# Substitutions in a minibinder against a bacterial MaoC-like protein

The target was a bacterial MaoC-like domain-containing protein.

Target sequence: MTGKLTFESVNCGDVLPEIKQHISQEVIWKHAVASLDYNPVHTNPEWCATAQVFGLPVPVMHGNQTMSLMTSVITDWAYSSGARLKRLEVKLIKPVPVGSTCTYGGVVSEKHPVGKGEDFVVVELWAKNQDGEQVAVGSAQVVLPSA

Starting minibinder sequence: MTRDELREIVHEQRFPVALRQGVAAGVENPFDYAEEQATDEEGIDANVDEVIAELGFDPSALERKAR

Backbone model:
């Protein structure tokens, strides 16, 4: 299937394919080893049971891991088409405890025909938990190739 | 857990971790930066060596660290 995206083929209101992820302790540990961030609030269930950071008795996701999953929505959508990520901003809203099931998505909100191979779209991004609450929001500027 | 198994974990996560790092560092093209990091076999091995130095080969060590 040839689904190459171009600046011309993408429209405001286009909804990006979602990613759904169950957040197990193993999912978090994989990020911890790859990012070299071993903070016990993310990695140590016994420590969390006592410390109860955020009022939660279990570990929570790294904020950076949430950002990475939100960015994967763009990667899955446009990377094979030769897209560039020009800018990404993310606001973390709520902690994501182990056992959550999160959905990551986005929508194209703006098109900017700036020329010189720099035409870009704005993608508004979100991460929501199993209760439909936003745990993070963001926006990305994604440079797309010409048709 | 073997070194190869740990390396696979690091390799699997390297692109998304590097992408966020590139954005934070303000690199010109974070996608290209992430691709470069994800295919950098020496960088992946260095990451694995640092994990081994900190945690050994036992992922359950993460449960026991109070950091």
């Amino acid at each position: 299937m040839t689904g190459k995206l171009t600046f011309e083929s993408v429209n405001c209101g286009d909804v990006l394919p979602e990613i759904k992820q169950h957040i197990s302790q193993e999912v978090i540990w994989k990020h911890a080893v790859a990012s070299l961030d071993y903070n016990p609030v993310h990695t140590n269930p016994e420590w969390c049971a006592t410390a109860q950071v955020f009022g939660l008795p279990v570990p929570v996701m790294h904020g950076n891991q949430t950002m990475s999953l939100m960015t994967s929505v763009i990667t899955d959508w446009a990377y094979s088409s030769g897209a560039r990520l020009k800018r990404l901003e993310v606001k973390l809203i709520k902690p994501v405890p182990v056992g959550s099931t999160c959905t990551y998505g986005g929508v194209v909100s703006e098109k900017h025909p700036v020329g010189k191979g720099e035409d870009f779209v704005v993608v508004e991004l979100w991460a929501k938990n199993q209760d439909g609450e936003q745990v993070a929001v963001g926006s990305a500027q994604v440079v797309l190739p010409s048709a | 857990m073997t070194r190869d198994e740990l390396r696979e974990i690091v390799h699997e996560q390297r692109f998304p971790v590097a992408l966020r790092q590139g954005v934070a560092a303000g690199v010109e093209n974070p996608f290209d930066y992430a691709e470069e990091q994800a295919t950098d076999e020496e960088g992946i091995d260095a990451n694995v060596d640092e994990v081994i130095a900190e945690l050994g080969f036992d992922p359950s060590a993460l449960e026991r660290k109070a950091r």

All structures and effects on binding were computed from a model's assessment of the interface, and none was measured.

## Design 1: I9Y

I9, in the binder's first helix, rested against K30 in a target helix. Replacing it with tyrosine was predicted to weaken binding. The model could not place this binder reliably, so its new contacts were unknown. A long aromatic side chain may have been too bulky for the space beside K30. The starting design was retained.

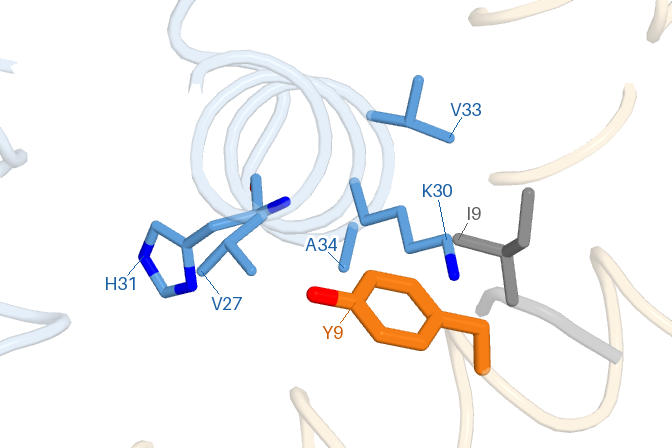
I9Y near target K30, V33 and A34, with the old side chain in gray, the new one in orange and target residues in blue. These views use one predicted model apiece and draw its polar contacts as dashes; the discussion ignores those that don't recur across predictions.

## Design 2: L62R

In the binder's fourth helix, L62 lay against the target's W29 and Y38. With arginine here, the design was predicted to bind more weakly, and the substitution was dropped. No dependable arrangement of the complex emerged. Leucine offers a compact, nonpolar surface to aromatic rings, which a long, charged side chain probably reproduced poorly.

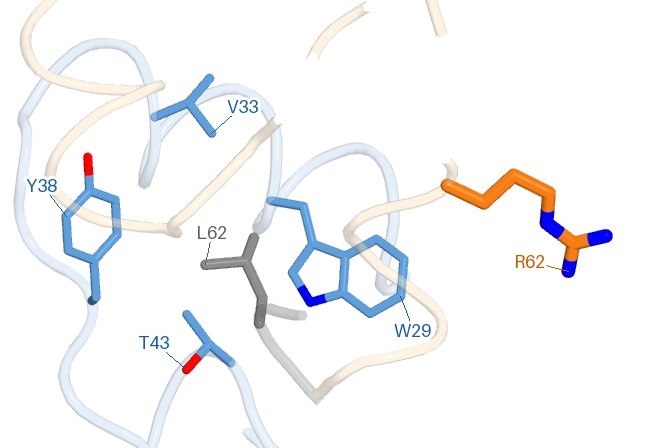
L62R laid onto the earlier design's pose, near target W29, V33 and Y38.

## Design 3: P16E

P16, in the first helix, made a backbone hydrogen bond to the target's S68. Predicted affinity was lower with glutamate, so proline stayed. The binder's position became uncertain. Although glutamate can supply the same backbone carbonyl, it lacks the ring that restricts proline's backbone, and that local geometry may have mattered.

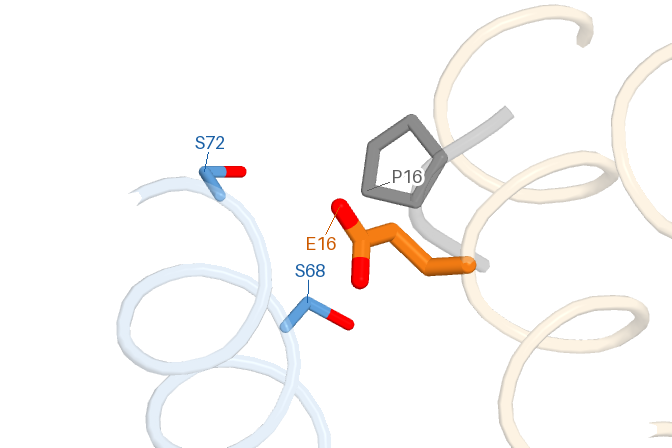
P16E laid onto the earlier design's pose, beside target S68 and S72.

## Design 4: L6F

Near the start of the first helix, the binder's L6 only grazed the target's V33. Phenylalanine at this position was predicted to impair binding. The model found no convincing placement for the binder, and so slight an original contact did little to explain why. The starting design remained the best design so far.

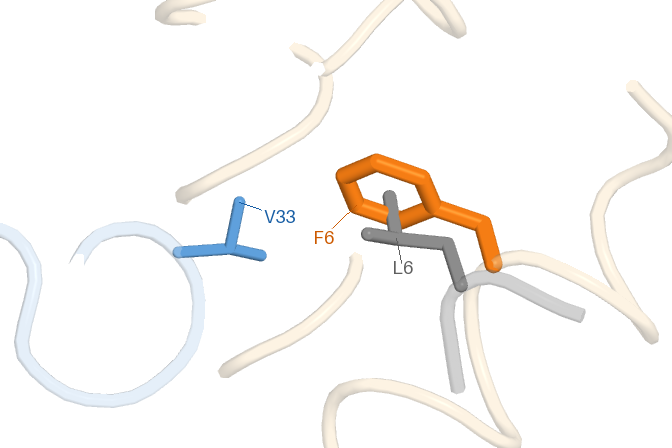
L6F beside target V33.

## Design 5: R20Q

R20 extended from the binder's first helix to N64 and M67 in a target helix. The glutamine design was predicted to bind much more tightly and became the best design so far.

Q20 lay against M67 and S68 and formed hydrogen bonds to the M67 backbone and to T71. A shorter, neutral amide, able both to donate and to accept hydrogen bonds, apparently suited this site better than arginine. Farther away, the binder's I9 reached target W29, while its E63 left target P45, met Q25 and made a backbone-to-backbone hydrogen bond with T43. Part of the benefit may therefore have come from a broader adjustment of the fit.

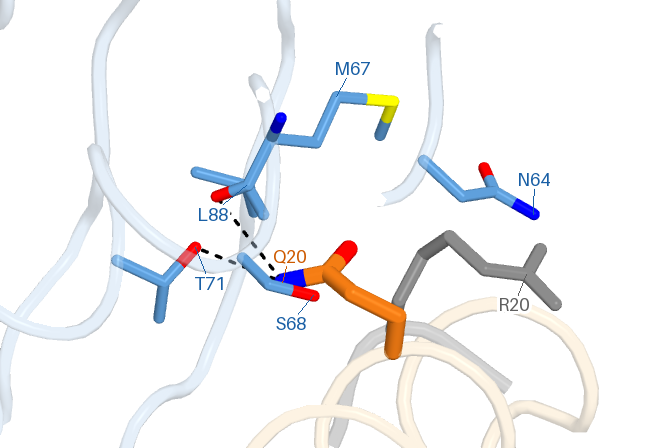
R20Q among target N64, M67, S68 and T71.

## Design 6: V23F

V23, farther along the first helix, touched L88 on a target strand. Changing it to phenylalanine was predicted to weaken binding, and valine was kept. F23 contacted R87 as well as L88, but the binder's L19 lost target T71 and its F31 lost target T75. The larger ring may have gained local contact at the cost of lifting neighboring residues from the surface.

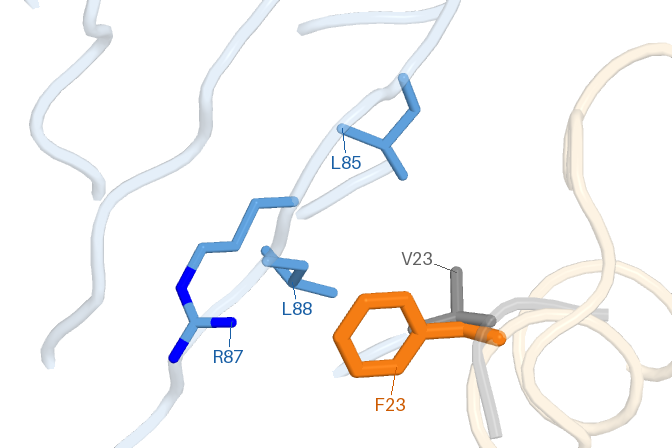
V23F near target L85, R87 and L88.

## Design 7: I9P

In the best design so far, the binder's I9 touched both W29 and K30 of the target. Proline in its place gave a much lower predicted affinity and was rejected. The complex could not be modelled with confidence. Proline lacks the backbone NH needed for regular helical hydrogen bonding and may have distorted the first helix. Together with I9Y, this suggested a preference for a medium-sized aliphatic residue compatible with a helix.

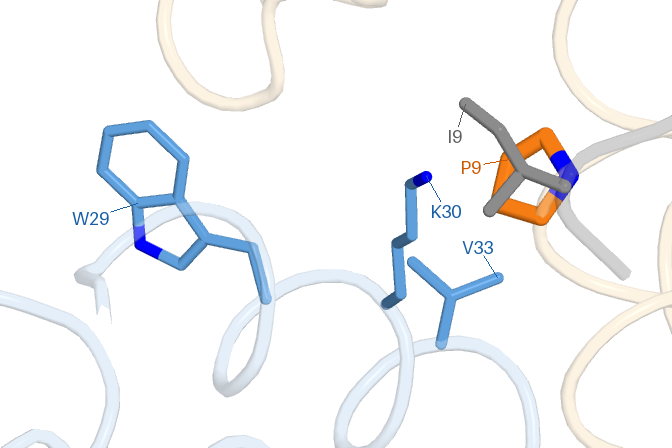
I9P near target W29, K30 and V33.

## Design 8: P30M

The binder's P30, at the beginning of its second helix, sat against L85 on a target strand. The methionine design was predicted to bind far more weakly, so P30 was preserved. No reliable binding arrangement was found. Proline is often well suited to the first turn of a helix, and here its rigid ring may have both shaped the turn and presented a compact surface to L85.

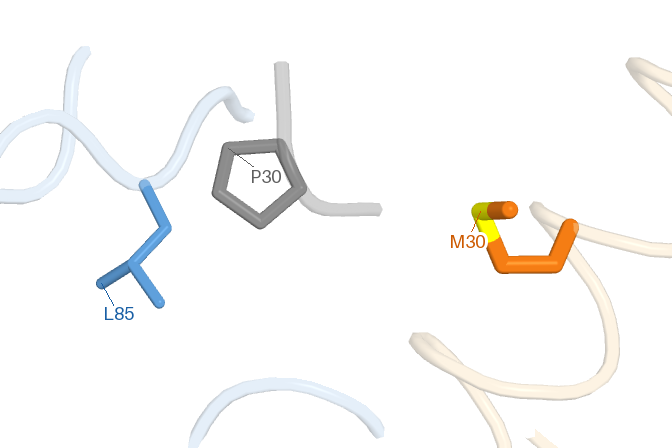
P30M laid onto the earlier design's pose, beside target L85.

## Design 9: E63F

E63, in the binder's fourth helix, touched the target's Q25 and shared a backbone hydrogen bond with target T43. Substituting phenylalanine was predicted to improve binding, and this became the best design so far, carrying R20Q and E63F.

F63 gave up those contacts and settled against target W29. The binder's I9 and P59 lost contact with that tryptophan, while its L6 gained contact with target V33. An aromatic ring was plausibly a better partner for the broad face of W29 than a charged glutamate had been for its own surroundings.

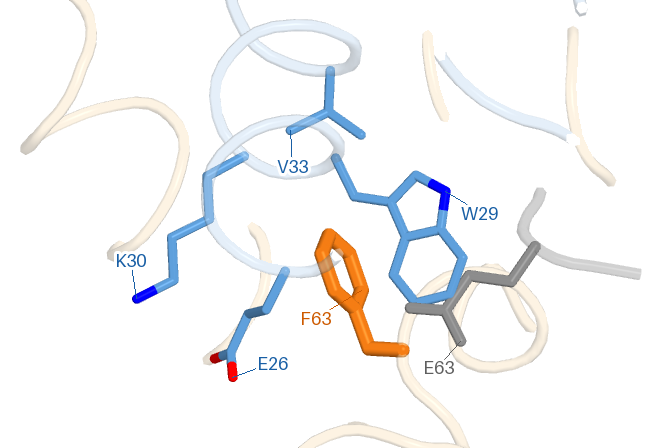
E63F with the old binder laid onto the new pose, near target W29, K30 and V33.

## Design 10: N29K

N29, in the loop before the binder's second helix, lay against the target's R84. Lysine here was predicted to impair binding and was not adopted. K29 made no lasting contact with the target, possibly because its positive charge was repelled by R84. The binder's Q20 also shifted toward target N64, losing its contact with S68 and its hydrogen bond to T71, and binder L6 left target V33.

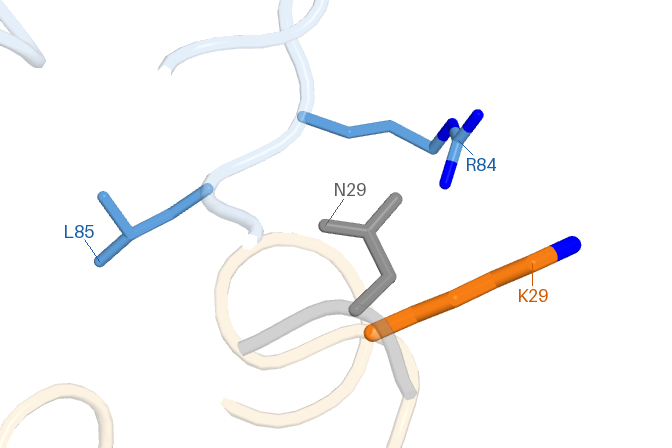
N29K near target R84 and L85.

## Design 11: P16S

The binder's P16, whose backbone was hydrogen-bonded to target S68, was next changed to serine. Predicted affinity fell sharply, and proline was again retained. The model was unsure where this binder sat. Since both a small, neutral residue and the larger, charged glutamate had fared poorly, size or charge alone was an unlikely explanation. The shape imposed by proline was the more probable requirement.

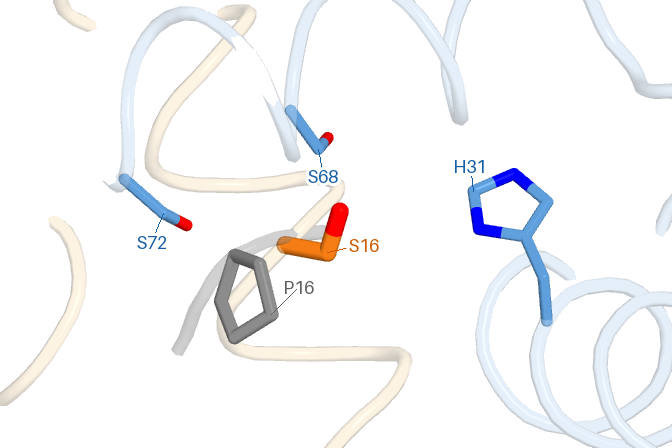
P16S laid onto the earlier design's pose, near target H31, S68 and S72.

## Design 12: F31L

F31, in the binder's second helix, occupied a patch formed by the target's I74, T75, Y79, A83, R84 and L85. With leucine, the design was predicted to bind more tightly. F31L joined R20Q and E63F in the best design so far.

L31 kept T75, Y79, A83 and L85 but no longer reached I74 or R84. Meanwhile, the binder's N29 formed hydrogen bonds to the backbone of target A83 and L85, and its E12 gained a salt bridge with target K30. The smaller side chain probably kept enough hydrophobic contact while letting the adjacent loop approach the target's backbone.

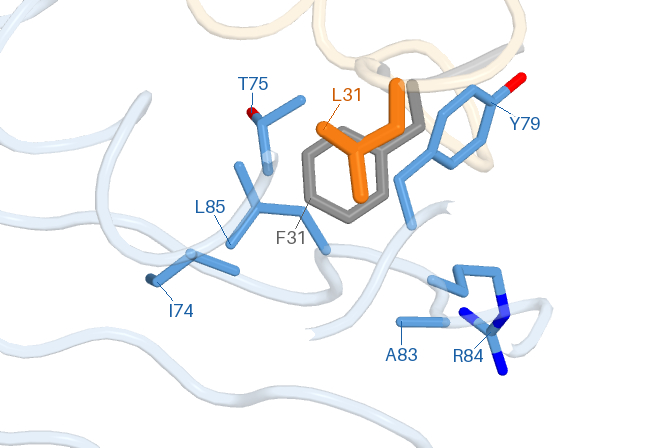
F31L among target I74, T75, Y79, A83, R84 and L85.

## Design 13: E35A

Also in the second helix, the binder's E35 rested against the target's Y79. Shortening it to alanine left predicted affinity about the same, and the substitution was not carried forward. A35 still touched Y79, suggesting that the carboxylate contributed little. The binder's N29 lost its hydrogen bond to target A83, and L31 lost contact with the same residue, without an evident cost.

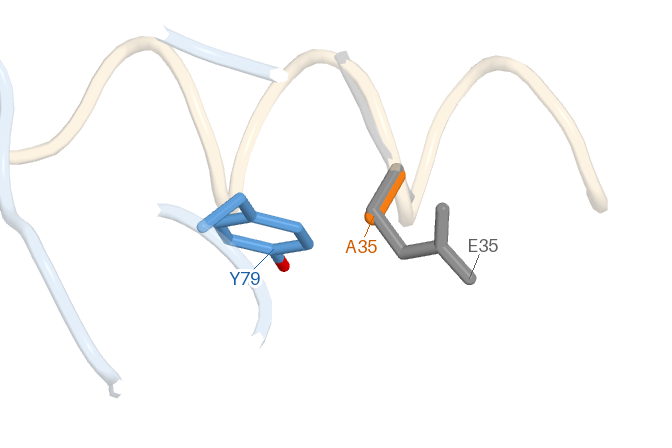
E35A beside target Y79.

## Design 14: L19Q

L19, in the binder's first helix, contacted the target's T71. The glutamine design was predicted to bind about as tightly as the best design so far, which kept its leucine. Q19 still touched T71 and made hydrogen bonds to S68, including its backbone, and to S72 and T75. Binder L31 lost target A83. The new bonds may only have repaid the cost of removing water from the polar groups and giving up leucine's nonpolar surface.

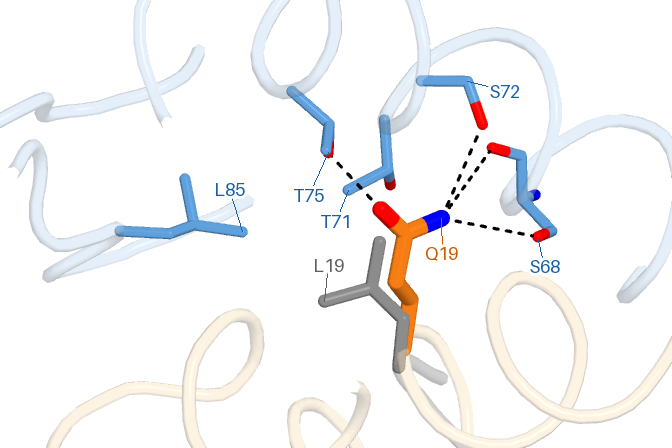
L19Q among target S68, T71, S72 and T75.

## Design 15: E28D

From the loop before the second helix, the binder's E28 made only glancing contact with target R84 and L85. Aspartate was predicted neither to strengthen nor to weaken binding appreciably, so E28 stayed. D28 did form a salt bridge with R84. Such pairs often add little at the edge of an interface, where water competes for both charges.

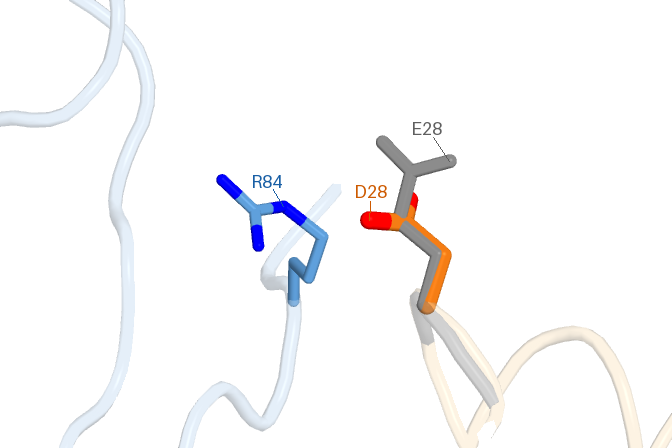
E28D beside target R84.

## Design 16: V51I

V51, in the binder's third helix, sat against the target's V33. Isoleucine, larger by a single methylene group, was predicted to weaken binding greatly and was discarded.

I51 still touched V33, and the binder's P59 and F63 gained contacts with target V33 and Y38, respectively. However, binder Q20 lost its hydrogen bond to the target's M67 backbone and its contacts with M67 and S68. The extra bulk may have tilted the binder, disturbing a valuable site some distance away.

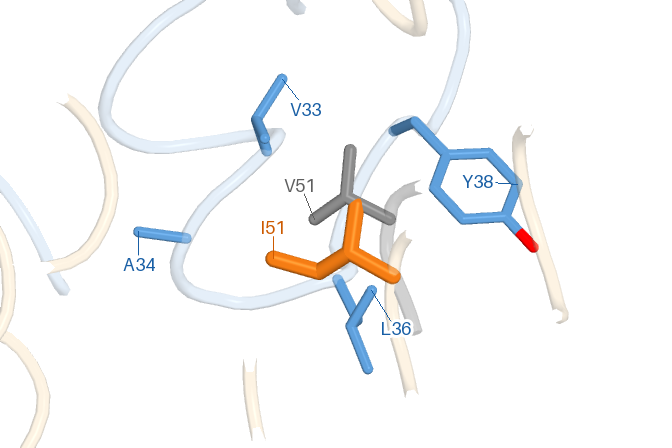
V51I near target V33, A34, L36 and Y38.

## Design 17: F15E

The binder's F15, in the first helix, lay against the target's T75. Exchanging it for glutamate had little effect on predicted affinity, and the best design so far was unchanged. E15 only brushed target S72 and T75, and binder L31 lost its contact with T75. Tolerance of so different a side chain suggested that position 15 was peripheral.

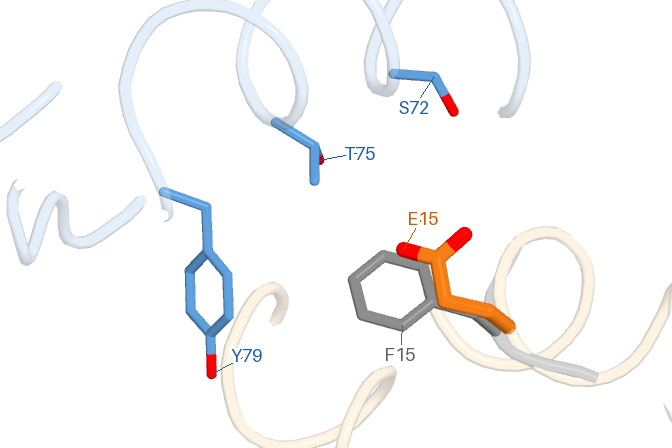
F15E near target S72, T75 and Y79.

## Design 18: D32F

D32, in the binder's second helix, was hydrogen-bonded to the target's Y79. With phenylalanine, the design was predicted to bind more weakly, so aspartate remained.

F32 found no stable partner on the target, although binder E35 took over hydrogen bonding to Y79. The salt bridge from binder E12 to target K30 disappeared, as did F15's contact with target T75 and N29's hydrogen bond to target A83. A small polar residue seemed to support the overall fit better than an unengaged ring.

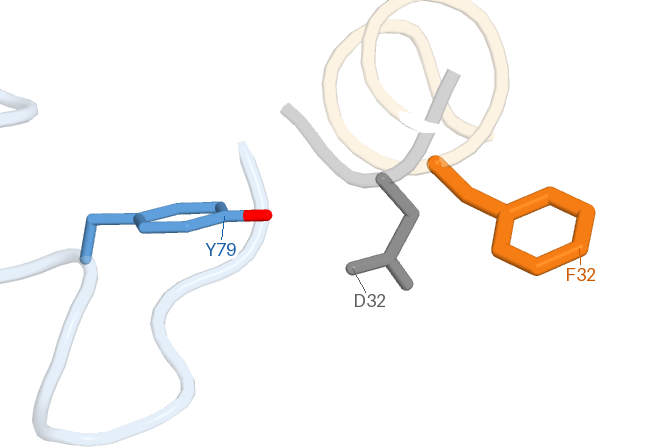
D32F beside target Y79.

## Design 19: F63G

The binder's F63, in the fourth helix, rested on the target's W29. Removing its side chain with glycine was predicted to impair binding severely, and phenylalanine was retained.

G63 made only faint contact with target T43 and N44. At a distance, binder N29 lost its hydrogen bonds to the target's A83 and L85 backbone, and binder L31 lost target T75. As with E63F, the result pointed to the value of a ring against W29, though glycine may also have loosened the helix.

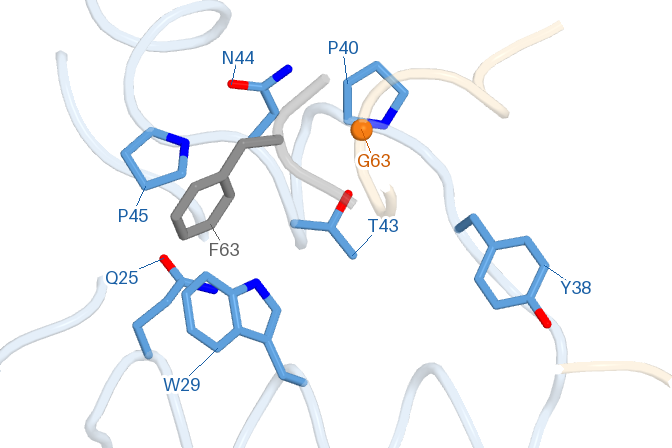
F63G near target W29, Y38, T43 and N44.

## The final design and the target's preferences

The best design overall combined R20Q, E63F and F31L. It was predicted to bind much more tightly than the starting design, and its interface was modelled with confidence.

Final sequence: MTRDELREIVHEQRFPVALQQGVAAGVENPLDYAEEQATDEEGIDANVDEVIAELGFDPSALFRKAR

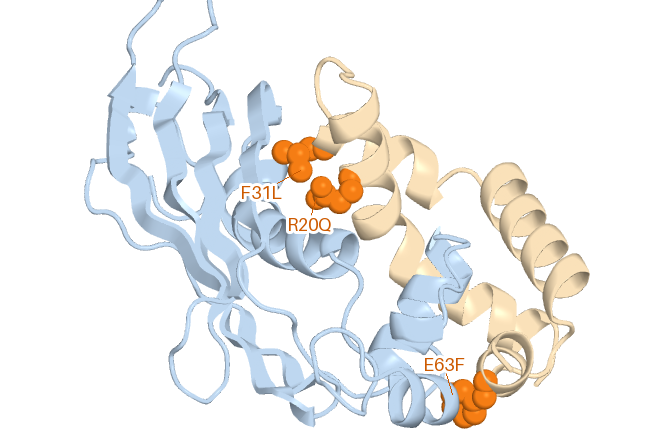
The final complex, with the target in pale blue, the binder in pale orange and the side chains that differ from the start as orange spheres.

The predictions favored a neutral amide at binder position 20, hydrogen-bonded to target M67 and T71, and an aromatic ring at position 63, alongside L62 on target W29. At position 31, they favored leucine against the target's T75, Y79, A83 and L85, which apparently left room for binder N29 to bond to the target's backbone. They also supported proline at binder positions 16 and 30, compact aliphatic residues at 6, 9, 23 and 51, and aspartate at 32 facing target Y79. Binder positions 15, 19, 28 and 35 tolerated the substitutions tried, and added hydrogen bonds or a salt bridge there brought no predicted gain.

The changes to avoid, according to the predictions, were extra bulk beside target K30, V33 or L88, positive charge at binder positions 20, 29 or 62, proline at 9, and loss of either interface proline or of the ring at 63. A new local contact was a poor trade when it came with the loss of established contacts elsewhere, especially those of the binder's Q20.